Mutating a nanobody against GlcNAc-binding protein A

The target is GlcNAc-binding protein A from Chromobacterium violaceum.

Target sequence: MLDEQSAVRWHKPPVKSGQMLELEWSYHASHLTRRWNDFDTQAGWDPNRPLARDQFEAEPFYKAELTAQPFWEHQAELTPPQPTIHQVRLSERRGYHVVLAVWEVADTGNAFYQVIDFNFS

Starting nanobody, numbered sequentially along the chain: EVQLVESGGGVVQPGRSLRLSCAASGFSISNYTMSWVRQAPGKGLEWIGDINFFGLTDYNPSLKSLVTISRDDSTNTLYLQMNSLRAEDTAIYYCAKSYFLRPRDYDLWGKGTLVTVSS

Modelled complex:
Amino acid sequence: MLDEQSAVRWHKPPVKSGQMLELEWSYHASHLTRRWNDFDTQAGWDPNRPLARDQFEAEPFYKAELTAQPFWEHQAELTPPQPTIHQVRLSERRGYHVVLAVWEVADTGNAFYQVIDFNFS
Amino acid sequence: EVQLVESGGGVVQPGRSLRLSCAASGFSISNYTMSWVRQAPGKGLEWIGDINFFGLTDYNPSLKSLVTISRDDSTNTLYLQMNSLRAEDTAIYYCAKSYFLRPRDYDLWGKGTLVTVSS
């Protein structure tokens, strides 16, 4: 489910391979956070098929992690900055691609997702 | 031919454990959020929990200490482990598939497997 708990601010397409972008997470509700992962669609993905996990790369091209354990003893450390700013480098791609941005909660098994369209030139 | 088939139900004594299976065909369960839902006699549907495509689980808080959801991607099978079963756990247990990134928006259900907890 695309969740209204957070939003990733999109910068204007088109983009270039290897371009540095500033991704901003703005949270409607704060959650204790374990990590953020960003995945792009595979170079040869089929945009005419419905999106599914196997159309994205297995490994994220960007990861940020808050590692403190246990979550109930580290609430301040696991509370993300509002907003959260990530400097991410886009993969090498051509044409239309999708980025799946994932925000993973530390205190439950829940995650929140944002989908970002990019046109690589 | 896209389907989900639950198995492993039956009659079990209170206090025992039981593992249910859900075999999927026609799609890969690793691509979607997969859920377990149950319906006790005369009651509505009760969400038990789910496992997302990263393998992260989320559970109904009232059941969290009693259940574990897992999957085996190589056999395309979802599991529900239930412990310390009680009479109120008697229900038909369903597995369900969600649309991609829409974790409680189910587009495919199994036919269910009956669990009866009785001495």

All structures and binding effects described here are predicted by computation, and none has been measured.

The first mutant, F54N, puts a small polar amide in place of a phenylalanine in the nanobody's CDR2. In the starting design, which serves as the parent, this ring rests against target F39 and V102. The mutation is expected to reduce affinity sharply. No reliable binding pose emerges, so the asparagine's contacts are unknown. It probably cannot cover these hydrophobic target residues as an aromatic ring does, and the parent keeps F54.

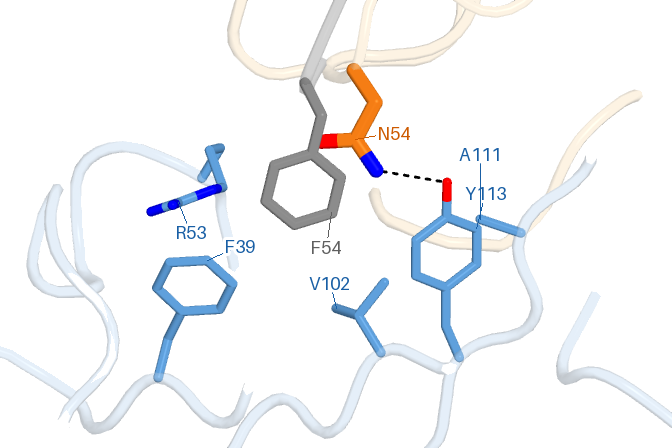
F54N is shown beside target F39, V102 and Y113, with the old side chain in gray, the new one in orange and target residues in blue. Throughout, dashed lines are the polar contacts of just the one model drawn; the discussion ignores those that don't recur across predictions.

R102G removes the side chain of a CDR3 arginine that has no consistent contact with the target. A large reduction in affinity is expected, and the arginine stays. The mutant cannot be placed on the target with confidence, and lost side-chain contacts do not explain why. Glycine allows the backbone much more freedom, so it may loosen the loop that presents the nanobody's F100 and L101.

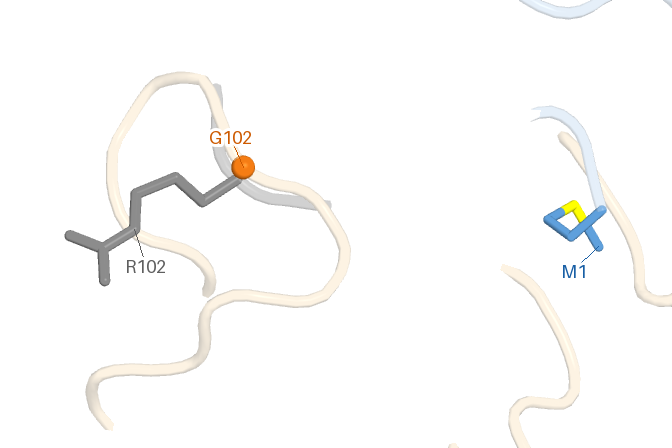
R102G is shown with target M1.

Next door in CDR3, L101H replaces a leucine that lies against target L100 and Y113. This is expected to reduce affinity greatly, so the parent is unchanged. The mutant has no dependable pose. Histidine is flatter and more polar than leucine, and burying its ring nitrogens without suitable hydrogen-bond partners would likely be costly on this mostly nonpolar surface.

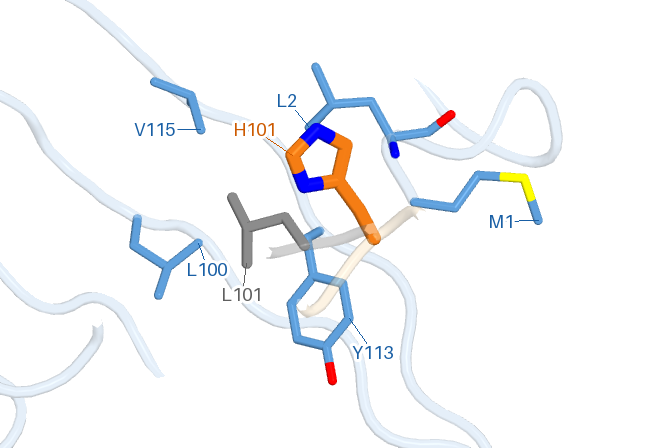
L101H is laid onto the parent's pose, near target L100, Y113 and V115.

In CDR1, S30T adds a methyl group to a serine that only grazes target R53. Affinity is expected to stay about the same, and the mutation is not carried forward. Threonine makes the same marginal contact with target R53, which suggests that in this parent the extra methyl group finds little to gain or disturb.

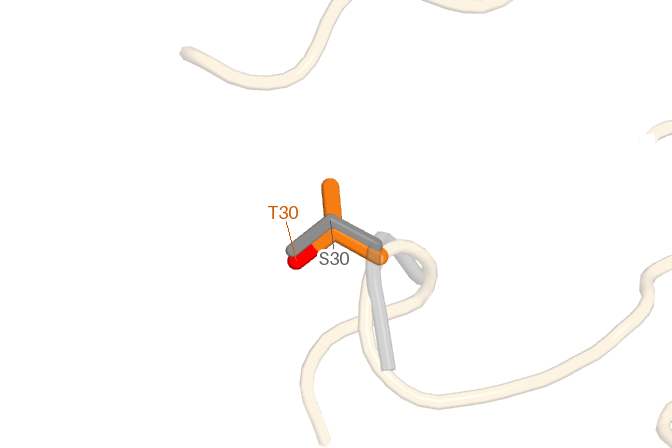
S30T is shown with no target residue close enough to be drawn.

F100L exchanges an aromatic ring in CDR3 for a smaller, branched aliphatic side chain. The phenylalanine sits against target L51, A52, R53 and F56. The exchange is expected to reduce affinity severely and is dropped. With no trustworthy pose, the reason is uncertain, but leucine may lack the reach or shape to fill this site. Being hydrophobic does not appear to be enough here.

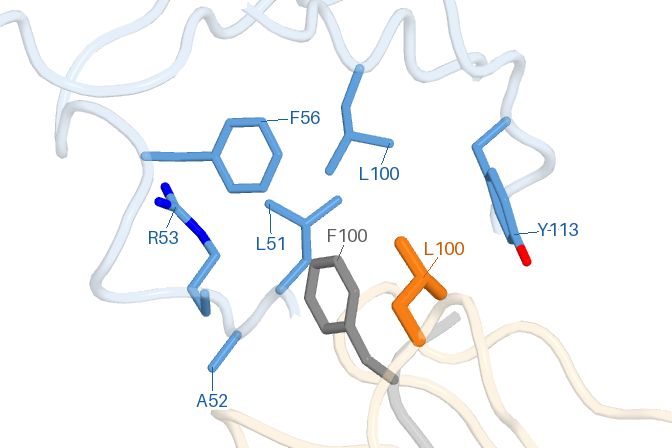
F100L is shown among target L51, A52, R53 and F56.

Y32T shortens a CDR1 tyrosine that makes only glancing contact with target A52. The expected result is a steep reduction in affinity, and the parent retains Y32. The mutant finds no convincing pose, which so faint a contact hardly explains. The tyrosine ring may support the nanobody's own binding loops in a way that the much smaller threonine cannot.

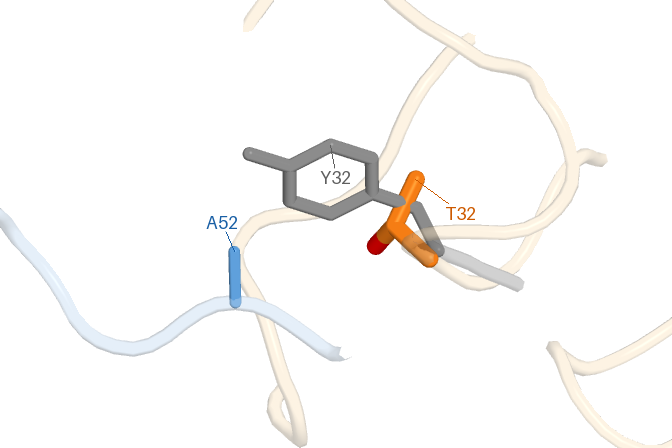
Y32T is shown next to target A52.

Back in CDR2, F54Y adds a hydroxyl to the ring that contacts target F39 and V102. The mutation is expected to enhance affinity, and this mutant becomes the parent. Y54 preserves those contacts, also lies against target E104 and Y113, and forms hydrogen bonds with target N37 and E104. Elsewhere, nanobody Y32 settles against target A52 and nanobody L56 against target N110 and A111, while nanobody T57 loses its backbone hydrogen bond to target G109. Tyrosine probably suits this site because it is a hydrophobic patch with a polar rim: the ring covers the patch and holds the hydroxyl out to the rim. Asparagine offers polarity too, but has neither the ring nor the reach.

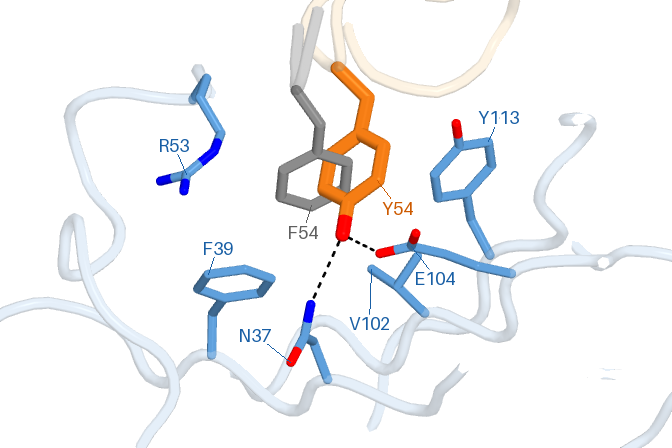
F54Y is shown with target N37, F39, V102, E104 and Y113.

On the parent that now carries Y54, F53Q replaces the neighbouring CDR2 phenylalanine, which leans on target R53, L100 and Y113. It is expected to reduce affinity by a wide margin, and F53 is retained. No credible pose is found. A flat ring can lie along an arginine side chain and against leucine and tyrosine, whereas flexible, polar glutamine probably offers too little nonpolar surface.

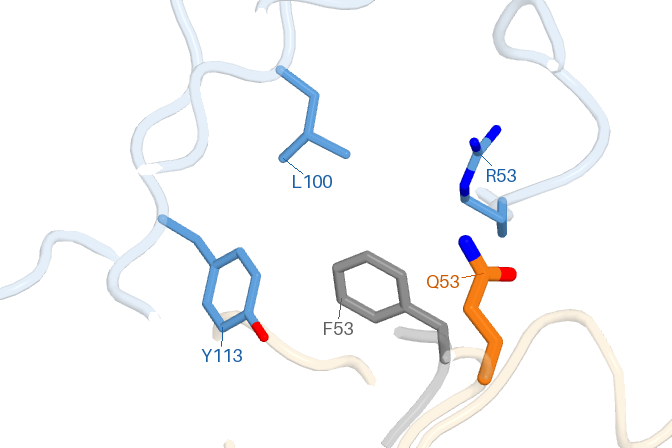
F53Q is laid onto the parent's pose, beside target R53, L100 and Y113.

S30R puts a long, positively charged side chain where the CDR1 serine just brushes target R53. Affinity is expected to be greatly reduced, so the serine remains. The mutant's placement on the target is uncertain. Repulsion from target R53 or simple crowding could be responsible, though there are no contacts to confirm either.

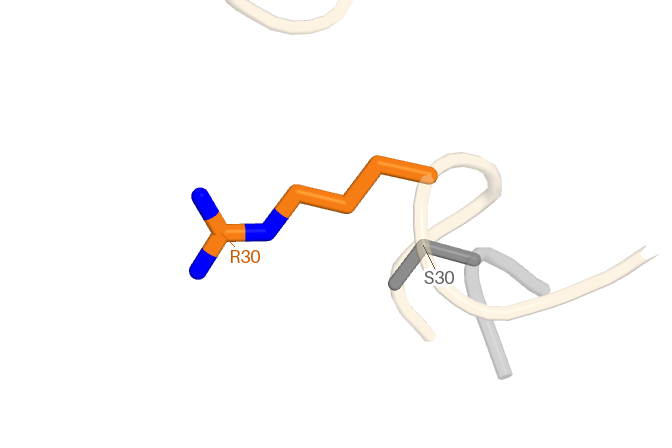
S30R is shown without target residues, as none is near enough to be drawn.

R102I substitutes a branched hydrophobic residue for the CDR3 arginine, which in the current parent lightly touches target M1. This mutation is expected to reduce affinity and is not kept. I102 has no persistent target contact, and nanobody L101 loses its contact with target L100. Taken with R102G, this suggests that the arginine matters indirectly, perhaps by favoring a loop shape that holds its neighbours against the target.

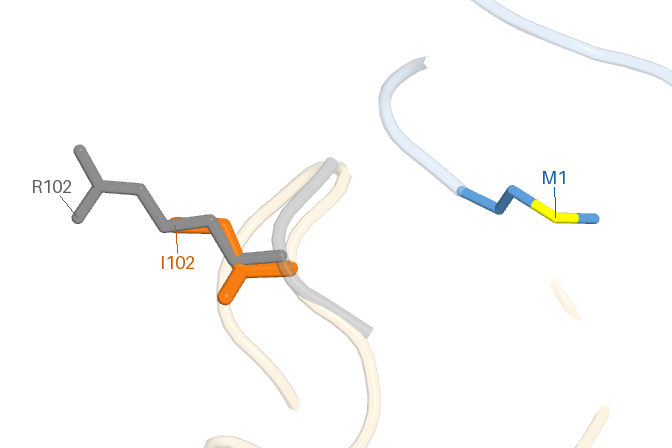
R102I is shown with target M1.

S30T is now made on the parent carrying Y54, where the CDR1 serine still only skims target R53. Here it is expected to reduce affinity strongly, and S30 stays. Threonine touches target R53 just as faintly, so the contacts do not explain the result. The same mutation is about neutral in the starting design. The difference may reflect a subtle change in how this parent sits, or variability in the predictions, and it cautions against assuming that a result transfers between parents.

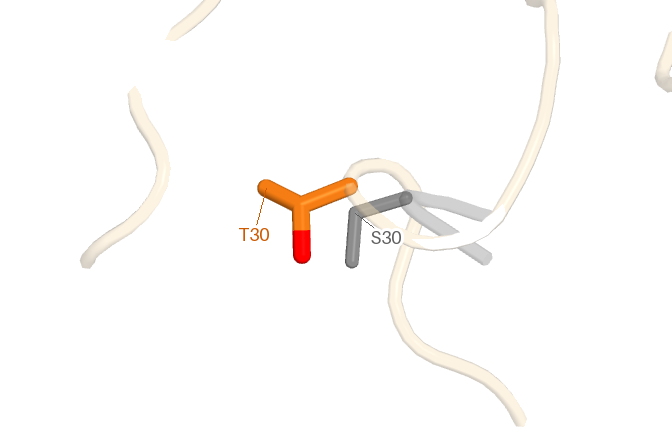
S30T is shown in the Y54 parent, with no target residue near enough to be drawn.

F53Y adds a hydroxyl to the CDR2 ring that meets target R53, L100 and Y113. A large reduction in affinity is expected, leaving the parent as it is. The mutant yields no reliable pose. The tip of this ring may have no room for a hydroxyl, or no partner for it. Since glutamine also fares badly, position 53 seems to need a nonpolar side chain, even though the same added hydroxyl is favored at position 54.

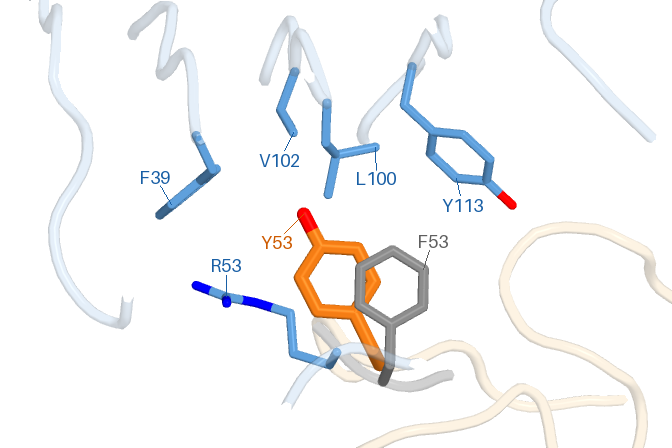
F53Y is shown with target F39, R53, L100, V102 and Y113.

In CDR3, F100M trades the ring nestled against target L51, A52, R53 and F56 for an unbranched, sulfur-containing chain. This is expected to enhance affinity, and the mutant, carrying both Y54 and M100, becomes the parent. Methionine contacts the same target residues. Nanobody N31 gains a backbone-to-backbone hydrogen bond with target R53, while nanobody L101 loses its contacts with target L100 and Y113. Methionine is longer and more pliable than leucine and slimmer than phenylalanine, so it may fill the site while letting CDR1 sit more favorably against the target.

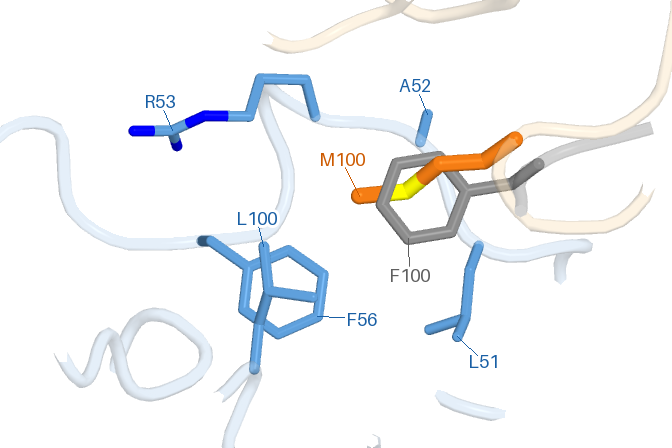
F100M is shown among target L51, A52, R53 and F56.

L101I moves the branch point of a CDR3 side chain closer to the backbone without changing its size. In this parent, L101 touches target V115 and its backbone forms a hydrogen bond with that of target M1. The mutation is expected to reduce affinity sharply and is discarded. I101 only grazes target L51 and V115, and the hydrogen bond is no longer seen. The earlier branch probably constrains the loop or points the side chain unfavorably. Alongside L101H, this suggests that both shape and nonpolar character matter here.

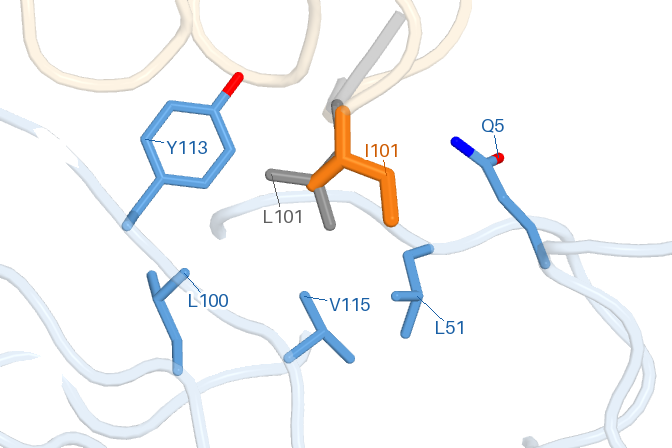
L101I is shown near target L51, L100, Y113 and V115.

Y54M replaces the CDR2 tyrosine that hydrogen-bonds to target N37 and E104 and rests against target F39, V102, E104 and Y113. Affinity is expected to be much reduced, so Y54 is kept. Methionine still reaches target V102 and Y113, but loses the hydrogen bonds and the contacts with target F39 and E104. Nanobody L101 regains contact with target Y113, apparently without making up the loss. The variants at position 54 together point to a need for an aromatic ring, with the hydroxyl as an added benefit.

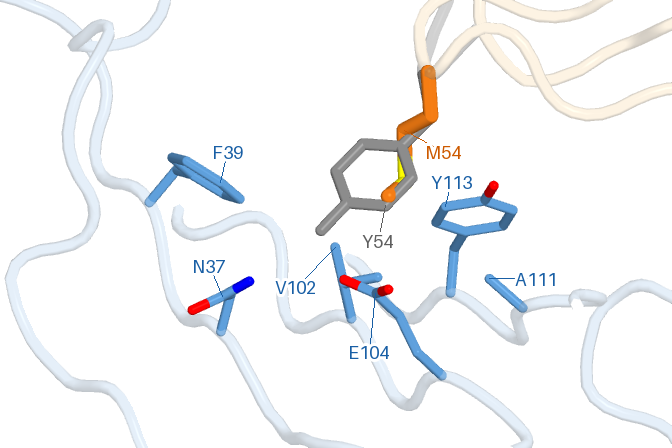
Y54M is shown with target N37, F39, V102, E104 and Y113.

M100V puts a short, branched side chain in place of the CDR3 methionine that fits against target L51, A52, R53 and F56. It is expected to reduce affinity greatly, and the parent keeps M100. The mutant cannot be positioned with confidence. Valine is shorter even than leucine and probably fails to span a site that phenylalanine and methionine both reach across.

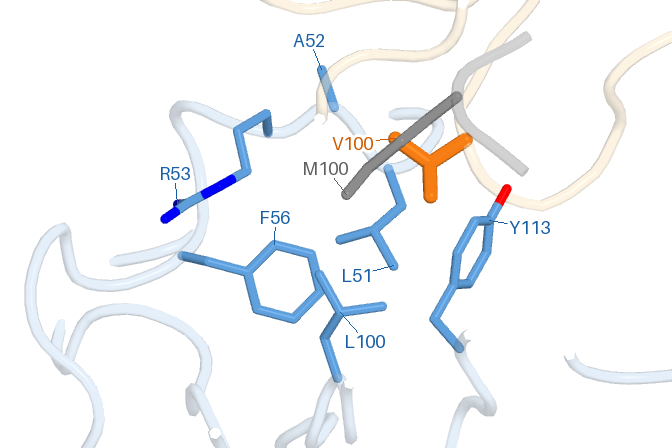
M100V is shown among target L51, A52, R53 and F56.

The best design overall carries F54Y and F100M, which together are expected to enhance affinity greatly over the starting nanobody. Its interface is predicted with moderate confidence.

Final sequence: EVQLVESGGGVVQPGRSLRLSCAASGFSISNYTMSWVRQAPGKGLEWIGDINFYGLTDYNPSLKSLVTISRDDSTNTLYLQMNSLRAEDTAIYYCAKSYMLRPRDYDLWGKGTLVTVSS

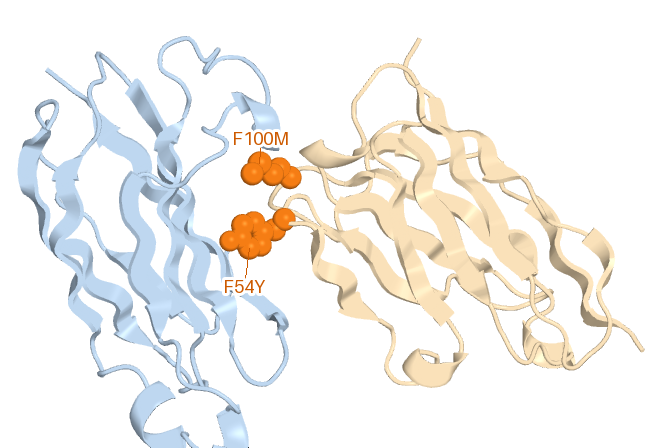
The whole final complex is shown with the target in pale blue, the nanobody in pale orange and the side chains changed by F54Y and F100M as orange spheres.

Against this target, the predictions favor closely fitted hydrophobic side chains in CDR2 and CDR3, with polar groups where the target offers partners. Nanobody position 54 does best with tyrosine, whose ring covers target F39 and V102 and whose hydrogen bonds reach target N37 and E104. Position 53 prefers a plain phenylalanine ring against target R53, L100 and Y113. Position 100 favors long, flexible methionine against target L51, A52, R53 and F56, with phenylalanine next best, and position 101 favors leucine. Nanobody N31 supplies hydrogen bonds to target R53 and D54, and nanobody N52 to target Y113, although neither is tested by mutation.

The predictions disfavor losing the ring at nanobody position 54, adding polarity at 53 or 101, and using shorter branched residues at 100 or isoleucine at 101. They also favor keeping the nanobody's S30, Y32 and R102, where substitutions can carry a large predicted cost in affinity even when the original residue has little direct contact with the target.